The target was a bacterial protein containing a Phage-Barnase-EndoU-ColicinE5/D-RelE like nuclease 3 domain. The site on it combined helices, strands and loops, with hydrophobic patches set among many charged side chains.

Target sequence: MVLTMDVQIDIKEVTIEFNEEKNLLLKETRKISFDEIIEAIDKNQILDDIEHRDKKRYLQQKILVVRVKNYVYAILYVRDKKRGVIFLKTIYPSRVLTKKYIK

The binder was an antibody Fv, which began as follows: VH: QVQLVQSGAEVKKPGASVKVSCKASGYTFTNYNMNWMRQAPGQGLEWMGWINPFNGNTKYADKFQGRVTFTLDTSISTAYMELSRLRSDDTAVYYCAREDEEYGWVPAYWGQGTLVTVSS VL: DVVMTQSPLSLPVTLGQPASISCRSSQSVVSQIGKSRLHWYLQKPGQSPQLLIYKASNRASGVPDRFSGSGSGTDFTLKISRVEAEDVGVYYCMQDRWNPDTFGQGTKLEIK

Predicted complex (target, then binder):
């Protein structure tokens, strides 16, 4: 049951930024783009939002777990609360997360 | 083949509640958001909100916040919409509709509709 | 709420002739990835709505190519190149860029 007091990310109400050169590289090398991820997030295909395990090395970085086309991706991001921006850093396709979240 | 089959028509008195069911088949129920819309007689369509059956997250249109609740029974692939404190202007056909990733997550598969009549 | 304004609201058309329906949004429906989140539905008499066009100009599967969508930002058009009897019904535009999702008032197409 989803509690009405839980904080949910509504990405329609926050600005998303990313590096376009990285986006092109992801399209070429991993066949997934920030554009596809943003569309999935906008339609609430976020499965989880987790802290990076190594907080010393990756301070303020978090991971969005997102489903696209029956596969699960980990999206590394940072949040700039002053500007109301989520900056997407990269996308990892994840076999482990796919098994965990796709039943 | 994707199919959404809704419960039958209901007649209610003002102040009551109604719960409409939407049974899904032909796809993995938990993979797609379920939207709810309504259409008053002779009027246009109105979006009520969605539920994500994977995690139970919901979004309600502000107009219905506090009166509508979306729930699920994933064991029978069924979504429910409950509307409380009914008024005569809640008389409408209520639709469930599944989003489709191929179309960019636009509601694409609709149930047959459930007429709810609210009258004294 | 984003207001979706359709014109005309009533569209009598001679069989075999073209038809055009306008939809205007009160604010831009362009997403953060630069796509217009504007969709067209047809509700035939006694039926549930069916998706015709998604993201302004893309036909849904099984929709005849006589249907086309165009426009961007705030001004959108649905065109039917040659109206057939099966095209009778109410056409709705809908945006899902902004919460809440909103529909136009509908355009009733009928054969005169």
């Amino acid at each position: 049951m989803v509690l009405t007091m839980d904080v949910q990310i509504d990405i329609k109400e926050v600005t998303i930024e990313f590096n376009e050169e990285k986006n092109l590289l992801l399209k070429e090398t991993r066949k997934i783009s920030f554009d596809e991820i943003i569309e999935a997030i906008d339609k609430n295909q976020i499965l989880d939002d987790i802290e990076h395990r190594d907080k010393k090395r990756y301070l303020q970085q978090k991971i969005l777990v997102v489903r696209v086309k029956n596969y699960v991706y980990a999206i590394l991001y940072v949040r700039d609360k002053k500007r109301g921006v989520i900056f997407l850093k990269t996308i990892y396709p994840s076999r482990v997360l796919t098994k965990k979240y796709i039943k | 083949q994707v199919q959404l089959v809704q419960s039958g028509a209901e007649v209610k008195k003002p102040g009551a509640s109604v719960k409409v069911s939407c049974k899904a088949s032909g796809y993995t129920f938990t993979n797609y958001n379920m939207n709810w819309m309504r259409q008053a007689p002779g009027q246009g369509l109105e979006w009520m909100g969605w539920i994500n059956p994977f995690n139970g997250n919901t979004k309600y249109a502000d107009k219905f916040q506090g009166r509508v609740t979306f729930t699920l029974d994933t064991s029978i692939s069924t979504a429910y919409m409950e509307l409380s404190r009914l008024r005569s202007d809640d008389t409408a056909v209520y639709y469930c509709a599944r989003e489709d990733e191929e179309y960019g997550w636009v509601p694409a598969y609709w149930g047959q509709g459930t007429l709810v009549t609210v009258s004294s | 709420d984003v207001v979706m304004t359709q014109s005309p609201l009533s569209l009598p058309v001679t069989l075999g002739q073209p038809a055009s329906i306008s939809c205007r949004s009160s604010q831009s429906v362009v997403s953060q990835i630069g796509k217009s989140r504007l969709h067209w539905y047809l509700q035939k008499p006694g039926q549930s709505p069916q998706l015709l066009i998604y993201k302004a100009s893309n036909r849904a599967s099984g929709v005849p190519d006589r249907f086309s969508g165009s426009g961007s930002g705030t001004d959108f058009t649905l065109k039917i190149s040659r109206v057939e009897a099966e095209d009778v019904g109410v056409y709705y535009c809908m945006q899902d860029r902004w919460n809440p999702d909103t529909f136009g008032q509908g355009t009733k197409l009928e054969i005169k």

I'll mark its heavy and light chain residues with H: and L: and leave target residues unprefixed, numbering sequentially along each chain. Every structure and every effect on binding here came from computation, and none was measured. Each variant was made from the best design so far, the incumbent, and compared with it.

## Variant 1: H:Asn33

We begin in CDR-H1, where mutating H:asparagine 33 to aspartate reduced predicted binding. The asparagine had made a hydrogen bond to the backbone of the target's Lys43. Aspartate lacks the amide's hydrogen bond donor, which may have mattered, but the variant gave no reliable structure to inspect. The starting design stayed.

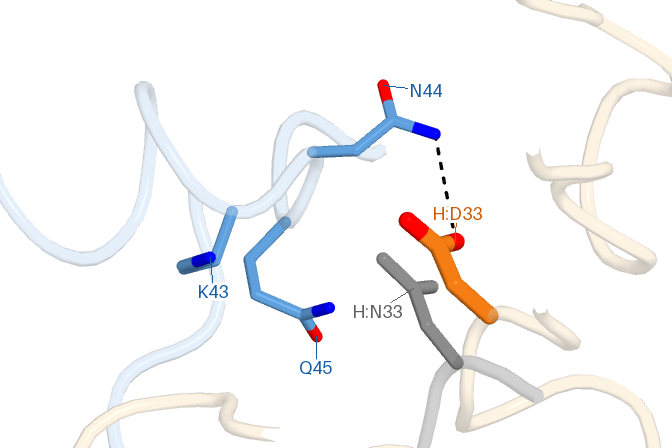
H:asparagine 33 (gray) to aspartate (orange), with target Lys43, Asn44 and Gln45 in blue. Only one of the repeated predictions is pictured each time, with dashes for its possible hydrogen bonds; the text goes by what most predictions agree on, which may be fewer bonds.

## Variant 2: H:Lys59

Changing H:lysine 59 to asparagine also ranked lower and was dropped. This CDR-H2 lysine had formed a salt bridge with Asp10, which a short, neutral side chain could not reproduce. That loss is a plausible cause, although the new complex could not be modelled with confidence.

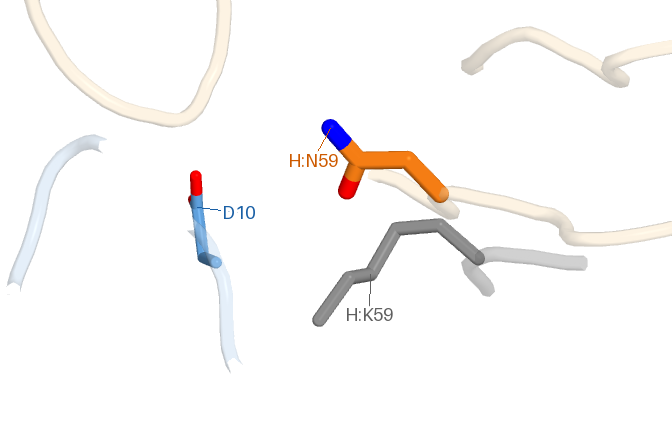
H:lysine 59 to asparagine, with target Asp10.

## Variant 3: H:Asn57

In the same loop, H:asparagine 57 to tryptophan was predicted to strengthen binding and gave us a new incumbent. The asparagine had only grazed Gln8 and Asn44, whereas the broad indole ring lay against Val7, Gln8 and Ile46. Elsewhere, L:Arg37 settled against Lys43, while H:Asn33, H:Asn52 and L:Gln32 lost hydrogen bonds to the target's backbone. The added packing apparently outweighed those losses.

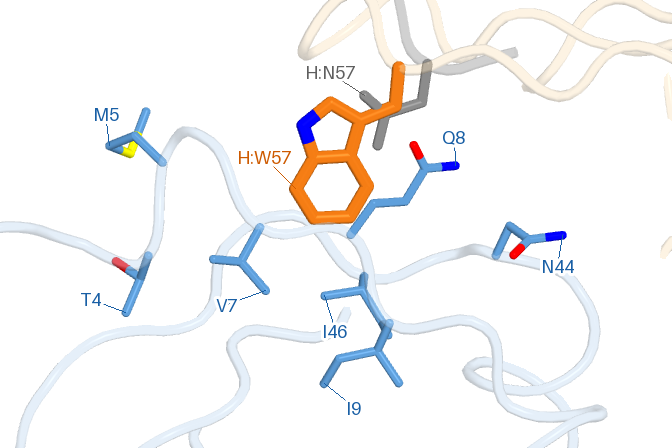
H:asparagine 57 to tryptophan, with target residues including Val7, Gln8, Asn44 and Ile46.

## Variant 4: H:Gly104

Moving to CDR-H3, H:glycine 104 to asparagine made predicted affinity far lower, so the glycine stayed. It had made only glancing contact with Glu39 and Lys43. The asparagine packed against Glu39 and hydrogen bonded to it, and L:Gln32 regained its bond to the Ile11 backbone. Those gains don't explain the result. Perhaps the loop needed glycine's small size or backbone freedom.

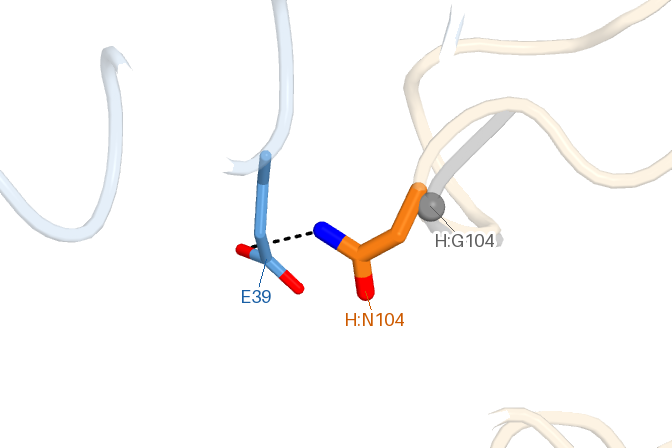
H:glycine 104 to asparagine, with target Glu39.

## Variant 5: H:Trp105

Next door, H:tryptophan 105 to tyrosine improved predicted binding and was carried forward. Tryptophan had rested on Lys43 and Gln45. Tyrosine kept those contacts and added Glu39 and Ala40, although H:Glu101 lost its hydrogen bond to the Lys69 backbone. My reading is that the smaller ring fitted this helical surface more closely while still offering a flat aromatic face.

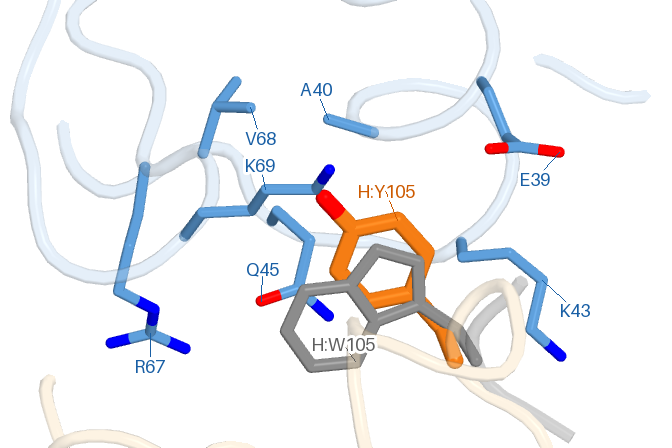
H:tryptophan 105 to tyrosine, with target residues including Glu39, Ala40, Lys43 and Gln45.

## Variant 6: H:Tyr32 and L:Gln32

This variant paired H:tyrosine 32 to asparagine with L:glutamine 32 to leucine. It ranked far lower, and neither mutation was kept. The heavy chain position lost a faint contact with Arg67. In CDR-L1, glutamine had hydrogen bonded to Asp42 and the backbones of Val14 and Ile16, whereas leucine simply packed against Ile11 and Ile38. Contacts from H:Asn33 to Asn44, H:Trp57 to Ile46 and L:Asp96 to Lys12 also went. I suspect the lost hydrogen bonds, but neither mutation was tested alone.

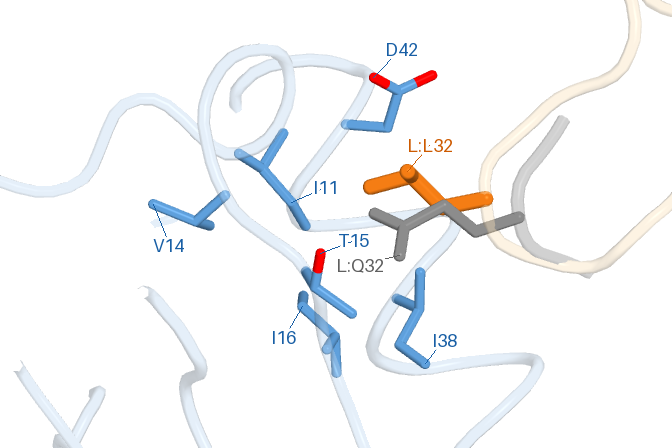
L:glutamine 32 to leucine, with target Ile11, Val14, Thr15, Ile16, Ile38 and Asp42.

## Variant 7: H:Glu99 and L:Ile33

Together, H:glutamate 99 to aspartate and L:isoleucine 33 to threonine were predicted to diminish binding, and the incumbent held. The shorter acid still hydrogen bonded to Gln45. Threonine kept isoleucine's contacts with Asp35 and Ile38 but no longer reached Glu39. Although H:Asn33 and H:Asn55 gained bonds to the target's backbone, thinner packing on the helix may have cost more. The aspartate could also have contributed.

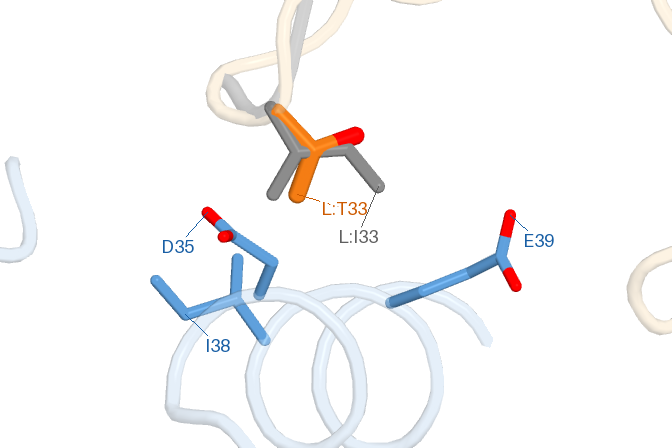
L:isoleucine 33 to threonine, with target Asp35, Ile38 and Glu39.

## Variant 8: H:Thr30 and L:Asp96

Combining H:threonine 30 to leucine with L:aspartate 96 to glutamine greatly reduced predicted binding, and both were discarded. The threonine's backbone had hydrogen bonded to Arg67, but leucine found no lasting partner. The aspartate had packed and formed a salt bridge with Lys43 while its backbone bonded to Lys12, and glutamine merely brushed Lys12. L:Arg37 also left Lys43 and gained a salt bridge with Asp42. Removing an acid beside these lysines was probably costly, though the pairing leaves its share unknown.

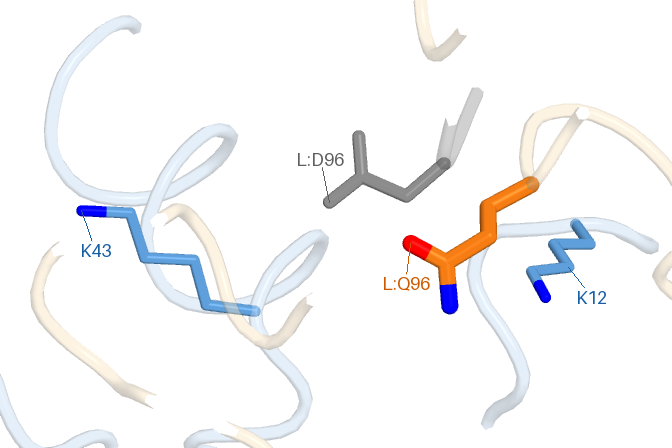
L:aspartate 96 to glutamine, with target Lys12 and Lys43.

## Variant 9: H:Tyr105

With H:tyrosine 105 to glutamine, predicted affinity was far lower, and tyrosine remained. No trustworthy arrangement of the complex emerged, so we can only infer that a flexible amide was a poor substitute for the ring that had covered Glu39, Ala40, Lys43 and Gln45.

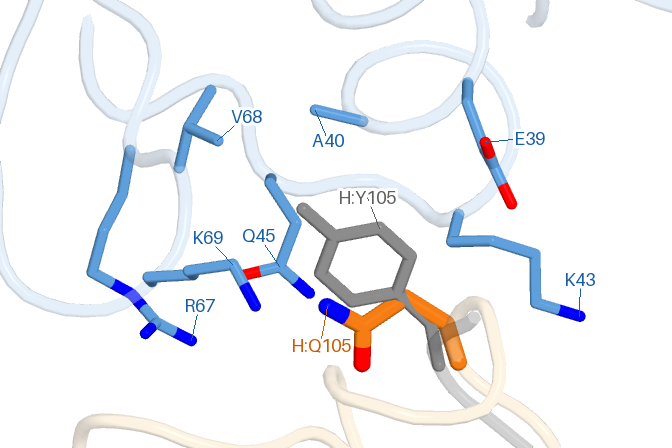
H:tyrosine 105 to glutamine, with target residues including Glu39, Ala40, Lys43 and Gln45.

## Variant 10: H:Phe54 and H:Asn55

Back in CDR-H2, H:phenylalanine 54 to asparagine came with H:asparagine 55 to valine. The pair was predicted to boost binding, and this variant became the incumbent. Phenylalanine had leaned on Leu47 and Tyr101. Its replacement kept the Leu47 contact and hydrogen bonded to Arg67 and the Tyr101 backbone. Where H:Asn55 had skimmed Ile46 and Leu47, valine packed against Leu47, and H:Trp57 joined it there. Swapping the order of polar and hydrophobic residues seemed to match the surface better, but neither mutation can take the credit alone.

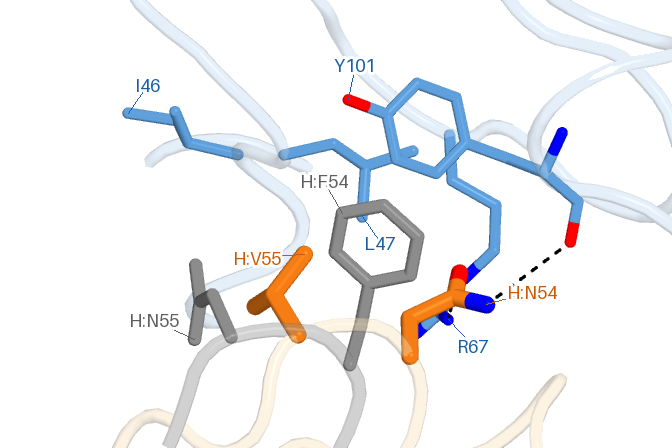
H:phenylalanine 54 to asparagine and H:asparagine 55 to valine, with target Ile46, Leu47, Arg67 and Tyr101.

## Variant 11: H:Tyr105

Mutating H:tyrosine 105 to arginine was predicted to weaken binding sharply, leaving the incumbent in place. The antibody shifted on the target. Arginine gave up tyrosine's contacts with Glu39, Ala40 and Gln45 and lay against Lys12, Asp42, Lys43 and Asn44. It formed a salt bridge with Asp42 but brought its positive charge close to that of Lys12. Meanwhile, H:Asn31 lost its bond to Arg67 and H:Trp50 came off Asn44. The salt bridge apparently could not pay for this disruption.

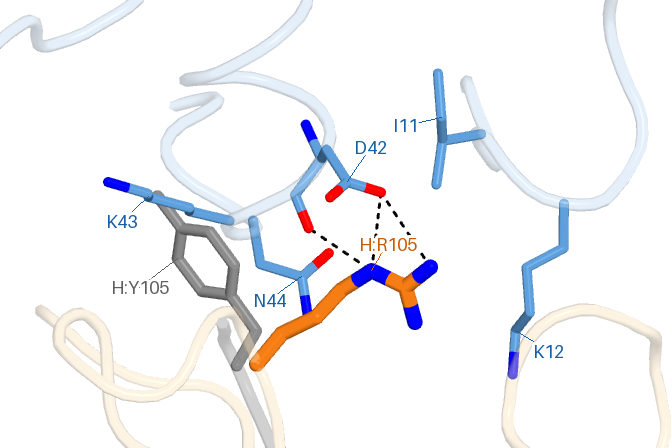
H:tyrosine 105 to arginine, with the old binder overlaid on the new pose beside target Ile11, Lys12, Asp42, Lys43 and Asn44.

## Variant 12: H:Tyr105

The mutation of H:tyrosine 105 to methionine ranked far lower too, and was set aside. Again the antibody moved, and methionine touched Asn44 in place of tyrosine's broad patch. H:Lys59 gained a salt bridge with Asp10 and H:Glu99 engaged Asn44, but H:Asn33 and H:Trp50 lost their contacts with Asn44, and H:Asn54 left Leu47. Taken with glutamine and arginine, this suggested that the position needed a ring's shape, and that hydrophobicity alone was not enough.

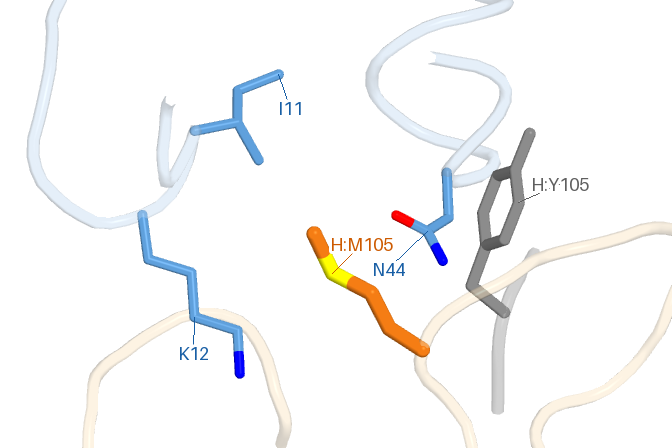
H:tyrosine 105 to methionine, with the old binder overlaid on the new pose beside target Ile11, Lys12 and Asn44.

## Variant 13: H:Trp57

After H:tryptophan 57 to tyrosine, predicted binding was essentially unchanged, so the incumbent kept its tryptophan. The indole had spanned Gln8, Ile46 and Leu47. Tyrosine packed only against Leu47 but also hydrogen bonded to its backbone, and H:Val55 picked up Tyr101. These gains may have balanced the narrower coverage.

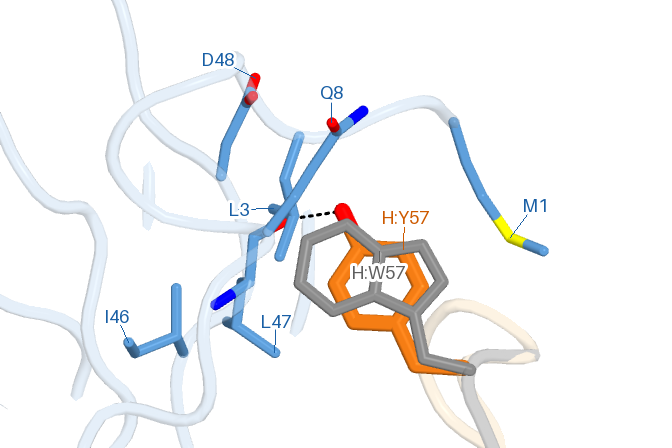
H:tryptophan 57 to tyrosine, with target residues including Gln8, Ile46, Leu47 and Asp48.

## Variant 14: L:Asn99

In CDR-L3, L:asparagine 99 to glutamine ranked about level with the incumbent and was not adopted. The longer amide stayed against Lys12 but lost asparagine's hydrogen bonds to Asp10 and Lys12. That lysine also lost a backbone hydrogen bond with L:Arg97 and a salt bridge with L:Asp101. The contacts don't explain why this cost so little.

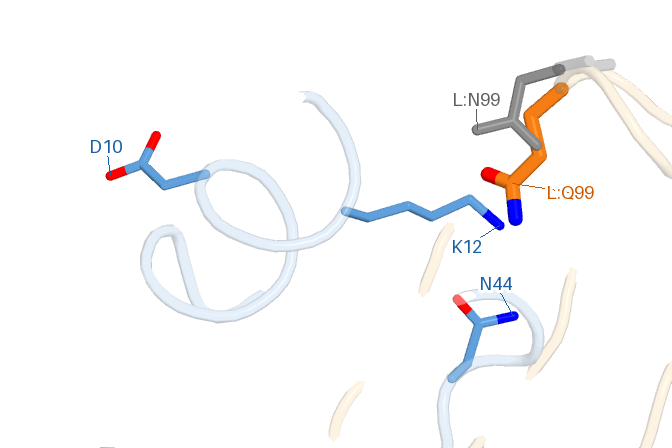
L:asparagine 99 to glutamine, with target Asp10, Lys12 and Asn44.

## Variant 15: H:Asn33 and L:Trp98

When H:asparagine 33 to glutamate accompanied L:tryptophan 98 to histidine, predicted affinity was much lower, and the incumbent stood. Asparagine had hydrogen bonded to Arg67 and the Asn44 backbone, while glutamate hardly engaged Lys43, Asn44 or Gln45. H:Glu99 traded its bond to Gln45 for a salt bridge with Lys43. The light chain position made only marginal contact before and after. Given the earlier aspartate result, losing H:Asn33 is the likelier cause, though histidine cannot be cleared.

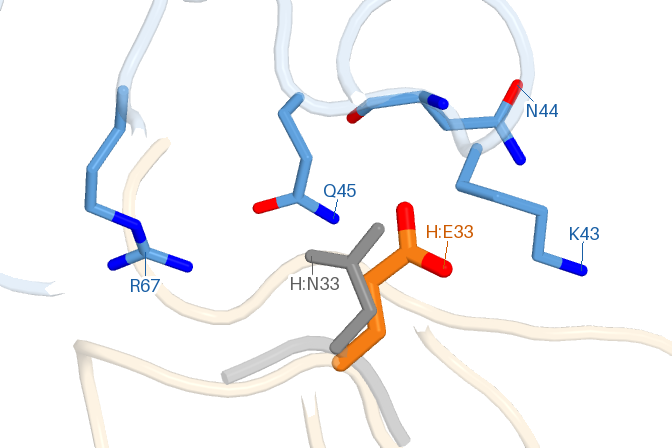
H:asparagine 33 to glutamate, with target Lys43, Asn44, Gln45 and Arg67.

## What the predictions favored

The best design overall was variant 10, which ranked far higher than the start and had a confidently predicted interface. It carried H:phenylalanine 54 to asparagine, H:asparagine 55 to valine, H:asparagine 57 to tryptophan and H:tryptophan 105 to tyrosine.

Final sequence: VH: QVQLVQSGAEVKKPGASVKVSCKASGYTFTNYNMNWMRQAPGQGLEWMGWINPNVGWTKYADKFQGRVTFTLDTSISTAYMELSRLRSDDTAVYYCAREDEEYGYVPAYWGQGTLVTVSS VL: DVVMTQSPLSLPVTLGQPASISCRSSQSVVSQIGKSRLHWYLQKPGQSPQLLIYKASNRASGVPDRFSGSGSGTDFTLKISRVEAEDVGVYYCMQDRWNPDTFGQGTKLEIK

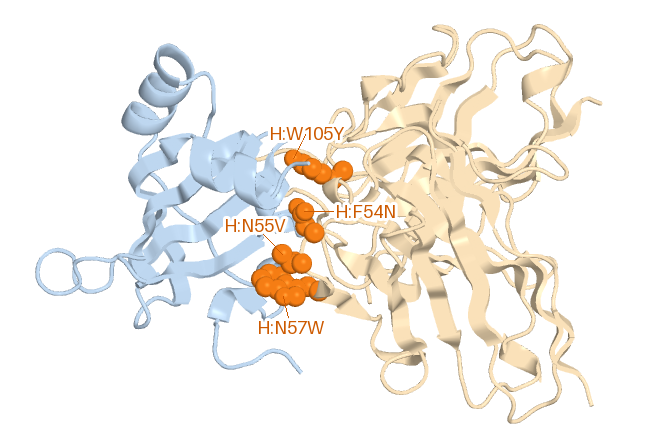
The whole final complex, with the target pale blue, the binder pale orange and side chains that differ from the start as orange spheres.

So what did this target want from a binder? In CDR-H3, the predictions favored an aromatic ring at H:105, preferably tyrosine, lying across Glu39, Ala40, Lys43 and Gln45, with glycine beside it at H:104. In CDR-H2, they favored tryptophan or tyrosine at H:57 near Leu47, along with the pairing of a hydrogen bonding amide at H:54 and a small hydrophobic side chain at H:55. They also favored keeping asparagine at H:33 and lysine at H:59.

The light chain advice is less certain because it rested largely on paired mutations. It pointed to glutamine at L:32 for the target's loop backbone, isoleucine at L:33 against the helix, and aspartate at L:96 facing Lys43. Either amide served at L:99.

The predictions argued against acids at H:33, a bulkier residue like asparagine at H:104, and flexible, nonaromatic side chains at H:105, even where a replacement offered a new hydrogen bond or salt bridge.